User: The target is an anti-anti-sigma factor from Micromonosporaceae, possibly just one domain of it, and the design is a helical minibinder.

Target: MTSTLPSSPPDSTVPHVRVEITDELDLDGLPEVAHVLDQVLALRPREVTIDLAGCRHVDAAAIALLLDVHRRLSRRDGTLTLSNPHPRIRRILDTAGVGATVPVVDSPRTPVRGRARVASGPR

Starting binder: DNEELKFVLKELAKEITKAFEETDKIIGESSEFVREILKEMKKQLKSFLKKIAKSDDKERREFILRLFKALYQLLLSFIKKVKKQR

Predicted complex (target, then binder):
């Protein structure tokens, strides 16, 4: 039995998607963020990074959403990574045990700063 | 089916409350930060159950149920870890 290659593999042209949280991730804003993440997941990316550098607050509902996204990505051999959480948020994630399930990293953020007004960025 | 869902949600709320009370006894006078996290998880789980019971929209209900499931599993893992330390 041959499953012709094109019929089953995910589209590998979308390897990595980065979603930036610019304020709070809490119950009130969750539907909008969840909608964005649903659209991202529909692209079948291999890796999704949620950048928390601009995020000042995360509640339990937000943690639930992150875990749900992690589970949905994992079913397709994708990976969710959380990056650059504020130290207080990092402590919450670590204490709640999220870090054992979802990788939390610190990555260089300053390159994004130079590119933040980047609608006309270089080639 | 609505009545069956409401019954299941009520029983889950009781189990969540019981798990919190048992874990709170074990935490005792340990870290208040740990207690705060546990309290927030309990509050949010019960809020999710309330929203599921009130929602007329199947897609919204399914979404909240997924969040409830994810957080409940985290709570169970959290409780297991706390019990192992004390």
């Amino acid at each position: 039995m041959t499953s012709t290659l094109p019929s089953s593999p995910p589209d590998s042209t979308v390897p990595h998607v980065r979603v930036e949280i610019t304020d709070e991730l809490d119950l009130d804003g969750l539907p909008e963020v969840a909608h964005v993440l649903d659209q991202v997941l529909a692209l079948r990316p291999r890796e999704v990074t949620i950048d928390l550098a601009g995020c000042r607050h995360v509640d339990a509902a937000a943690i639930a959403l992150l875990l749900d996204v992690h589970r949905r990505l994992s079913r397709r051999d994708g990976t969710l990574t959380l990056s650059n959480p504020h130290p207080r948020i990092r402590r919450i994630l670590d204490t709640a045990g999220v870090g054992a399930t979802v990788p939390v990293v610190d990555s260089p953020r300053t390159p994004v700063r130079g590119r933040a007004r980047v609608a006309s960025g270089p080639r | 089916d609505n009545e069956e869902l409401k019954f299941v949600l009520k029983e889950l709320a009781k189990e969540i409350t019981k798990a919190f009370e048992e874990t709170d006894k074990i935490i005792g006078e340990s870290s208040e930060f740990v207690r705060e996290i546990l309290k927030e998880m309990k509050k949010q789980l019960k809020s999710f159950l309330k929203k599921i019971a009130k929602s007329d929209d199947k897609e919204r209900r399914e979404f909240i149920l997924r969040l409830f499931k994810a957080l409940y599993q985290l709570l169970l893992s959290f409780i297991k870890k706390v019990k192992k330390q004390r």

What is the site like?

Expert: It is mostly helical. The target's Leu27, Ala60, Ala61, Ile63, Ala64, Leu67, Ile92, Thr95 and Ala96 offer a largely nonpolar surface, accompanied by charged residues such as Asp28, Asp59, Asp68 and Arg91. The binder meets it with its second and third helices. All structures and binding outcomes here are computed, and none has been measured.

User: What would you expect from Glu40Ile/Ser47Glu/Arg66Gln in the binder?

Expert: Expect much weaker binding, with no reliable pose. The binder's Glu40 and Ser47 only graze the target's Ala60 and Leu27, while its Arg66 forms a salt bridge with the target's Asp68. Glutamine cannot keep that charge pairing, and Glu47 puts a charge beside a leucine. Either could contribute.

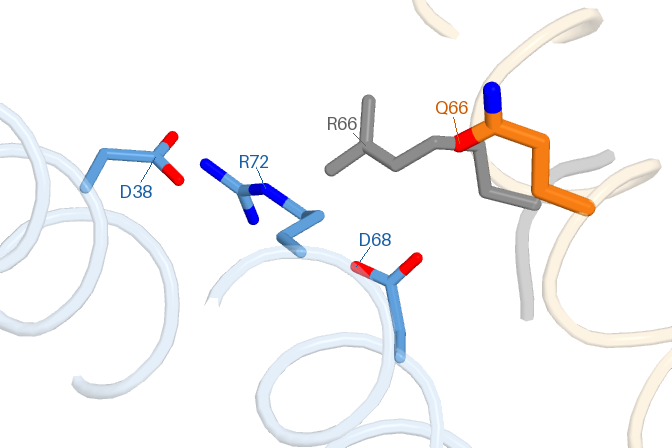
Arg66Gln overlaid on the earlier pose near the target's Asp38, Asp68 and Arg72, with the old side chain gray, the new one orange and target residues blue. Throughout, dashed lines are the polar contacts of just the one model drawn; the description keeps to bonds found in a majority of the models.

User: Give me a call on Phe78Asp: keep, cut or indifferent?

Expert: Cut; predicted binding worsens sharply, and no trustworthy pose remains. The binder's Phe78, in the third helix, lightly touches the target's Thr95 and Ala96. Aspartate probably fails by bringing a charge where a nonpolar ring shelters the interface or supports the binder's fold.

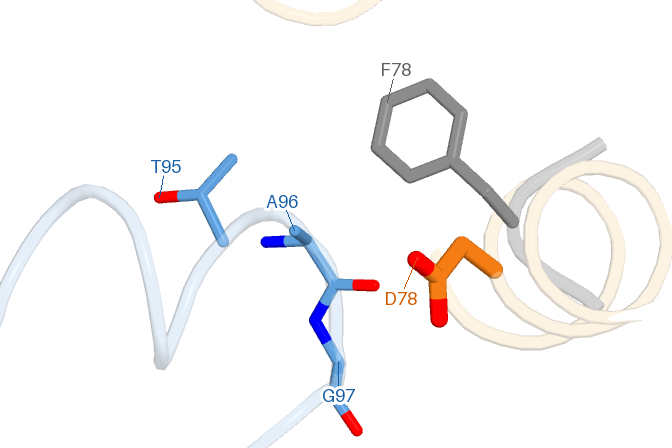
Phe78Asp overlaid on the earlier pose beside the target's Thr95, Ala96 and Gly97.

User: How does Ile37Pro/Arg66Trp/Leu67Phe rank against the best design so far?

Expert: Far below it in predicted binding, without a convincing pose. Originally the binder's Ile37 rests on the target's Thr95 and Ala96, and its Leu67 on the target's Ala64 and Leu65. Proline may disrupt the second helix, tryptophan forfeits the salt bridge, and phenylalanine adds bulk. Their effects cannot be separated.

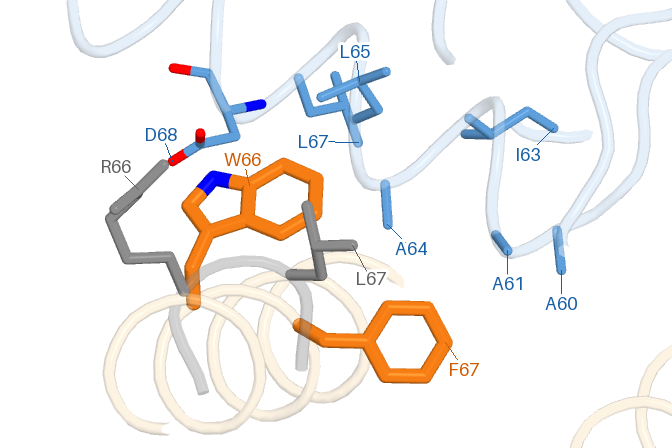
Arg66Trp and Leu67Phe overlaid on the earlier pose near the target's Ala64, Leu65 and Asp68.

User: Explain what Phe33Leu/Glu40Gln/Lys51Arg does to binding.

Expert: It is predicted to enhance it, making this the best design so far. The binder's Arg51 keeps lysine's contact with the target's Leu27 and adds a salt bridge to Asp28. Its Gln40 still grazes the target's Ala60, but sheds a negative charge near Asp59. Its Leu33 holds the target's Arg91 and Thr95 but loses Ile92, while its Ile37 and Met41 ease off Ala96. Better charge matching may explain the gain, though no substitution is isolated.

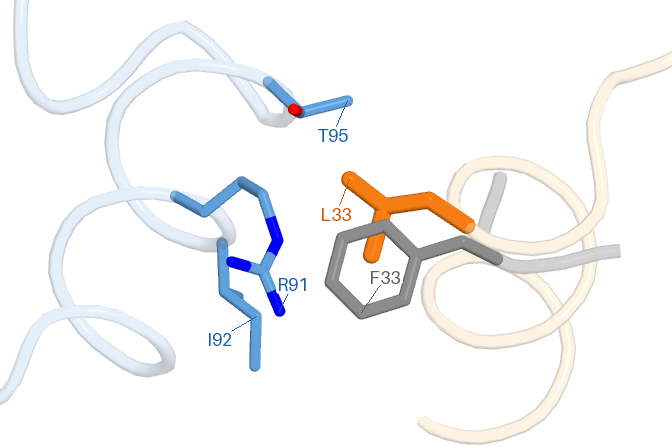
Phe33Leu beside the target's Arg91, Ile92 and Thr95.

User: I wonder whether Lys50Arg makes it a weaker binder.

Expert: Yes, far weaker in the prediction. Neither side chain at this second-helix position touches the target consistently, and the binder's Ile37 even regains the target's Ala96. The contacts do not explain the drop.

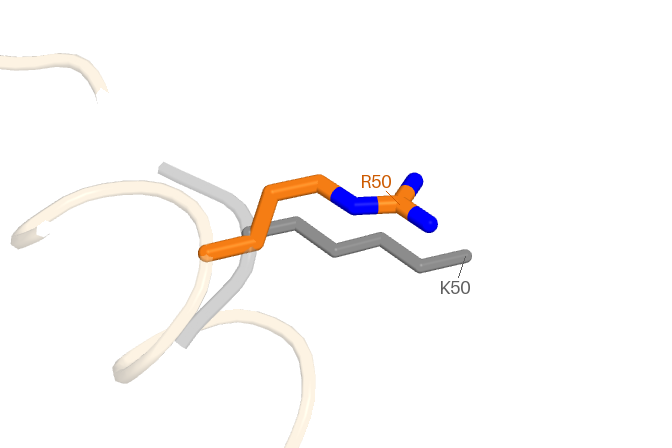
Lys50Arg, with no target residue close enough to draw.

User: Should I worry about Val34Ile/Glu36Arg/Phe48Trp?

Expert: Yes, binding is predicted to worsen greatly, leaving no dependable pose. The binder's Val34 merely brushes the target's Thr95, but its Glu36 pairs with the target's Arg88, so reversing that charge could cause repulsion. Its Phe48 lies against the target's Ala61 and Ala64, where tryptophan may be too large.

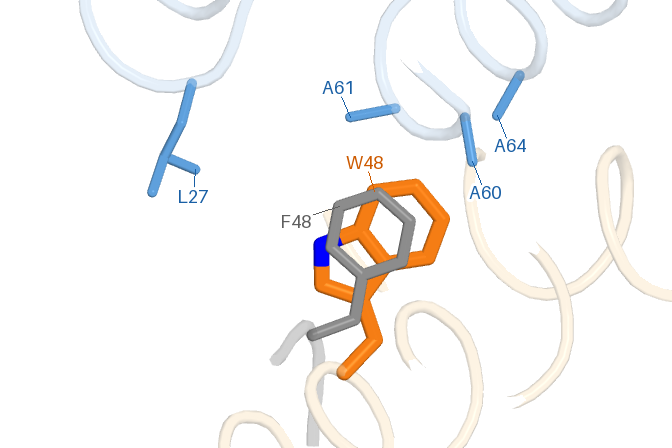
Phe48Trp near the target's Leu27, Ala60, Ala61 and Ala64.

User: What would you expect from Leu33Lys/Phe48Tyr/Arg60Lys?

Expert: Expect much weaker binding, again with the pose uncertain. The binder's Arg60 has no lasting target contact. Lys33, however, replaces a leucine lying against the target's Arg91 and Thr95, bringing like charges together, and Tyr48 adds a hydroxyl near the target's Ala61 and Ala64. Both are plausible causes.

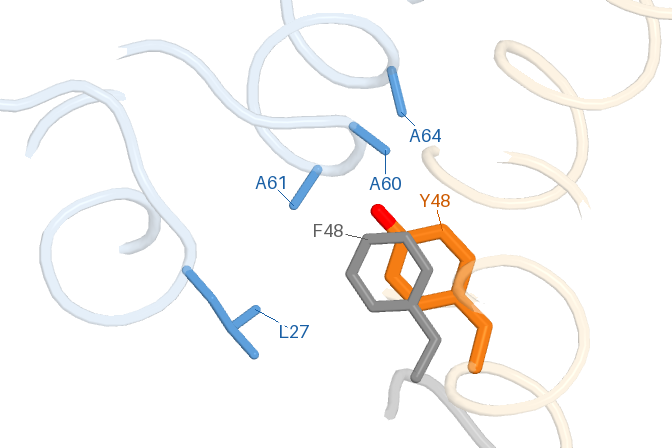
Phe48Tyr near the target's Leu27, Ala60, Ala61 and Ala64.

User: Keep, cut or indifferent on Ser47Ile?

Expert: Keep; predicted binding improves, and this becomes the best design so far. The binder's position 47, in the second helix, only skims the target's Leu27 before and after. Isoleucine is a more natural neighbor for leucine than polar serine is, which may explain a gain that comes without new contacts.

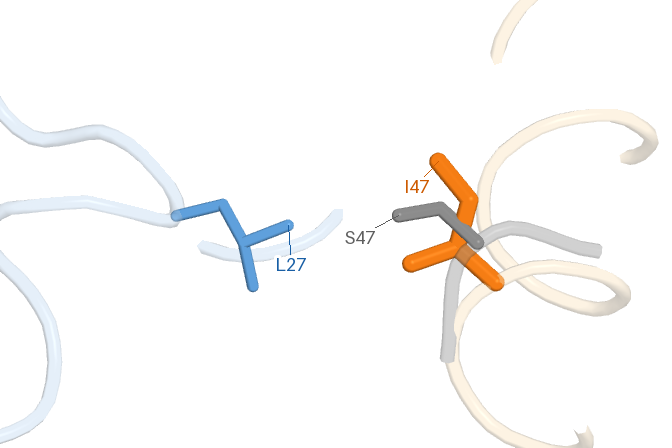
Ser47Ile beside the target's Leu27.

User: Where does Glu15Leu/Val34Thr/Leu74Phe rank?

Expert: Far below the best design so far in predicted binding, with no credible pose. Beforehand, the binder's Glu15 has no regular target contact, its Val34 grazes the target's Thr95, and its Leu74 presses on the target's Leu67 and Ala96. The variant changes polarity at the first two positions and size at the third, so the cause is unclear.

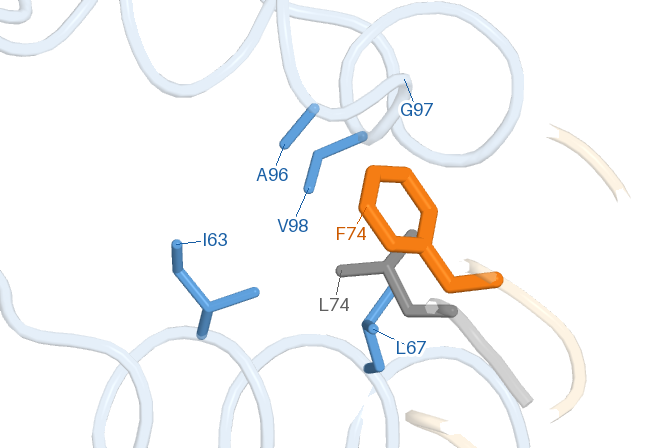
Leu74Phe overlaid on the earlier pose near the target's Ile63, Leu67, Ala96 and Gly97.

User: What does Lys6Arg/Thr17Lys/Leu74Phe do?

Expert: It is predicted to impair binding severely. The binder's positions 6 and 17, in the first helix, stay clear of the target. Its Phe74 keeps the target's Leu67 and Ala96 and reaches Gly97. Its Ile37 gains the target's Ala96, while its Phe78 loses Thr95. The ring may shift the surrounding packing, but these contacts do not settle the cause.

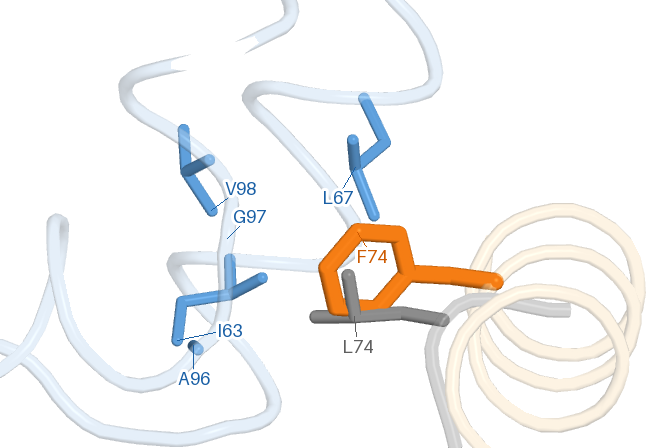
Leu74Phe near the target's Ile63, Leu67, Ala96 and Gly97.

User: Could you tell me if Met41Ala/Leu74Phe/Lys81Leu weakens binding?

Expert: It is predicted to strengthen it, giving a new best design so far. The binder's Phe74 now extends beyond the target's Leu67 and Ala96 to Ile63 and Ala64. Its Ala41 gives up methionine's light touch on the target's Ala96, and its Leu81 brushes Thr95, Ala96 and Gly97.

Elsewhere, the binder's Gln44 leaves the target's Ala60 for Leu27 and a hydrogen bond with Asp59. Its Leu33 regains the target's Ile92, while its Phe48 and Leu67 no longer lie on Ala64. Since Phe74 also appears in the two preceding variants, context seems to matter. Shrinking Met41 may make room for the ring, though Leu81 could also contribute.

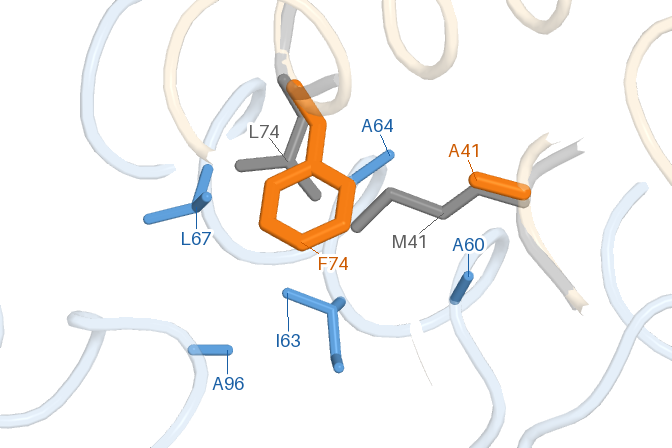
Leu74Phe and Met41Ala near the target's Ala60, Ile63, Ala64, Leu67 and Ala96, with the old binder overlaid on the new pose.

User: Is Leu67Ala anything to worry about?

Expert: No, predicted binding stays about the same, so the best design so far stands. The binder's Leu67 now only grazes the target's Ala34, and alanine grazes Leu30 instead. This third-helix side chain apparently contributes little in the current pose.

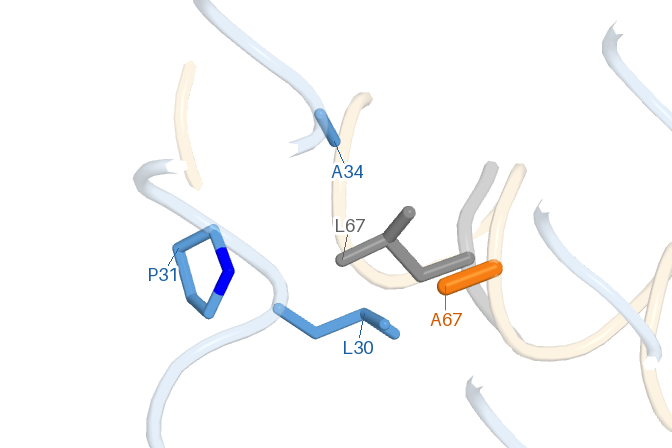
Leu67Ala near the target's Leu30, Pro31 and Ala34.

User: What would you expect from Lys18Glu/Ala19Ile/Ser55Thr?

Expert: Expect roughly unchanged binding, so these are not carried forward. The binder's positions 18 and 19 lie in the first helix and 55 in a loop. None engages the target consistently before or after, which probably explains the tolerance.

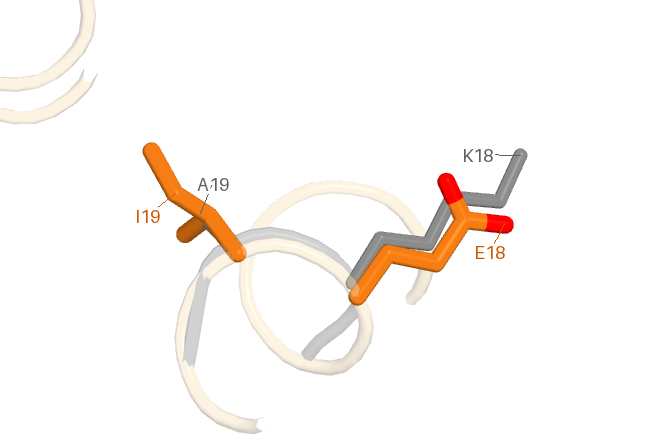
Lys18Glu and Ala19Ile, with no target residue close enough to draw.

User: Your call on Gln44Ile/Leu71Trp/Phe74Met?

Expert: Cut; predicted binding falls steeply, and no reliable pose emerges. The binder's Gln44 hydrogen-bonds to the target's Asp59 and the backbone of Ala61, which isoleucine's side chain cannot do. Its Leu71 fits against the target's Ala60 and Ala64, where tryptophan may crowd, and Met74 gives up the ring's broad packing. Any of these could matter.

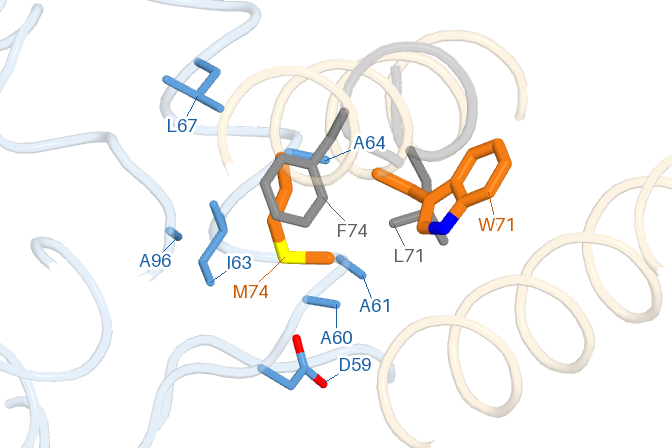
Phe74Met and Leu71Trp overlaid on the earlier pose near the target's Ala60, Ile63, Ala64, Leu67 and Ala96.

User: How should Phe74Tyr be ranked?

Expert: Far below the best design so far in predicted binding. The binder's Tyr74 keeps the target's Leu67 and Ala96 and hydrogen-bonds to the Ala96 backbone, but loses Ile63 and Ala64. The binder's Gln40 and Gln44 both lose the target's Asp59, and Gln40 also loses its hydrogen bond to the Ala60 backbone. New packing by the binder's Ile37, Gln44 and Leu67 does not compensate. Accommodating the hydroxyl apparently displaces the ring and disturbs the nearby polar contacts.

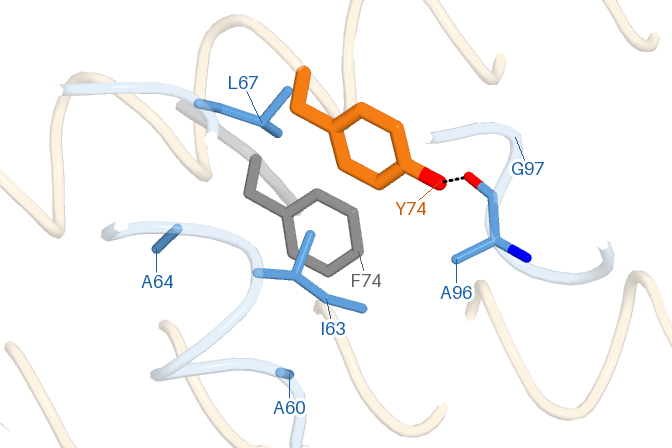
Phe74Tyr near the target's Ile63, Ala64, Leu67 and Ala96.

User: Explain what Ile47Trp does.

Expert: It leaves predicted binding about the same and is not adopted. In this pose, both isoleucine and tryptophan at the binder's position 47 rest against the target's Leu27. Nonpolar contact seems useful here, while extra bulk adds little.

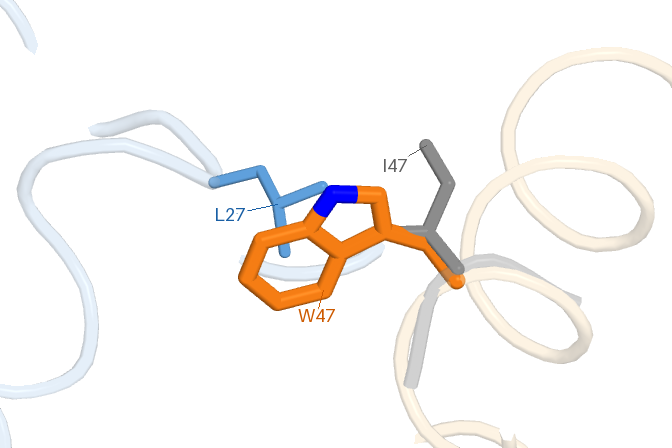
Ile47Trp beside the target's Leu27.

User: Which design is best overall, and what does this target want?

Expert: The best carries Phe33Leu/Glu40Gln/Met41Ala/Ser47Ile/Lys51Arg/Leu74Phe/Lys81Leu. It is predicted to bind far better than the starting design, with a confidently modelled interface.

Final binder: DNEELKFVLKELAKEITKAFEETDKIIGESSELVREILKQAKKQLKIFLKRIAKSDDKERREFILRLFKALYQFLLSFIKLVKKQR

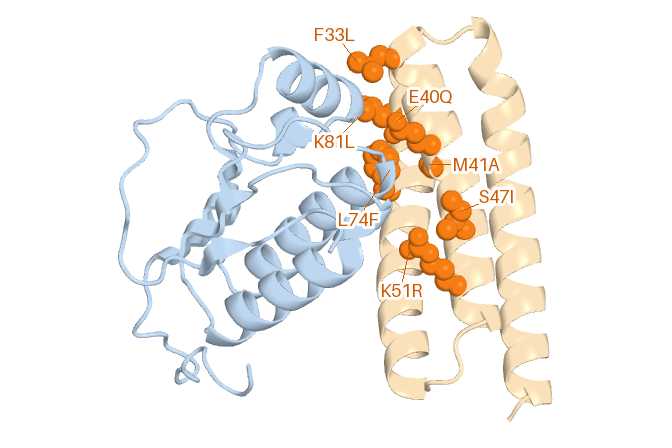
The whole final complex, with the target pale blue, the binder pale orange and side chains that differ from the start as orange spheres.

Expert: The predictions favor a nonpolar center, with the binder's Phe74 on the target's Ile63, Ala64, Leu67 and Ala96, its Leu71 on Ala60 and Ala64, and its Phe78 on Ala96. Phe74 is favored only in the company of the binder's Ala41 and Leu81. On one flank, the binder's Leu33 and Ile37 cover the target's Thr95. On the other, its Phe48 and a nonpolar residue at 47 cover the target's Leu27.

The favored polar contacts come from the binder's Gln40 and Gln44, which meet the target's Asp59 and hydrogen-bond to the backbone of Ala60 and Ala61. The binder's Arg66 pairs with a target aspartate, now Asp38.

The predictions argue against tyrosine at the binder's position 74, aspartate at 78 and, for unclear reasons, arginine at 50. More tentatively, since these come only in combinations, they disfavor proline at 37, positive charge at 33 or 36, larger rings at 48, tryptophan at 71, and losing Gln44 or Arg66.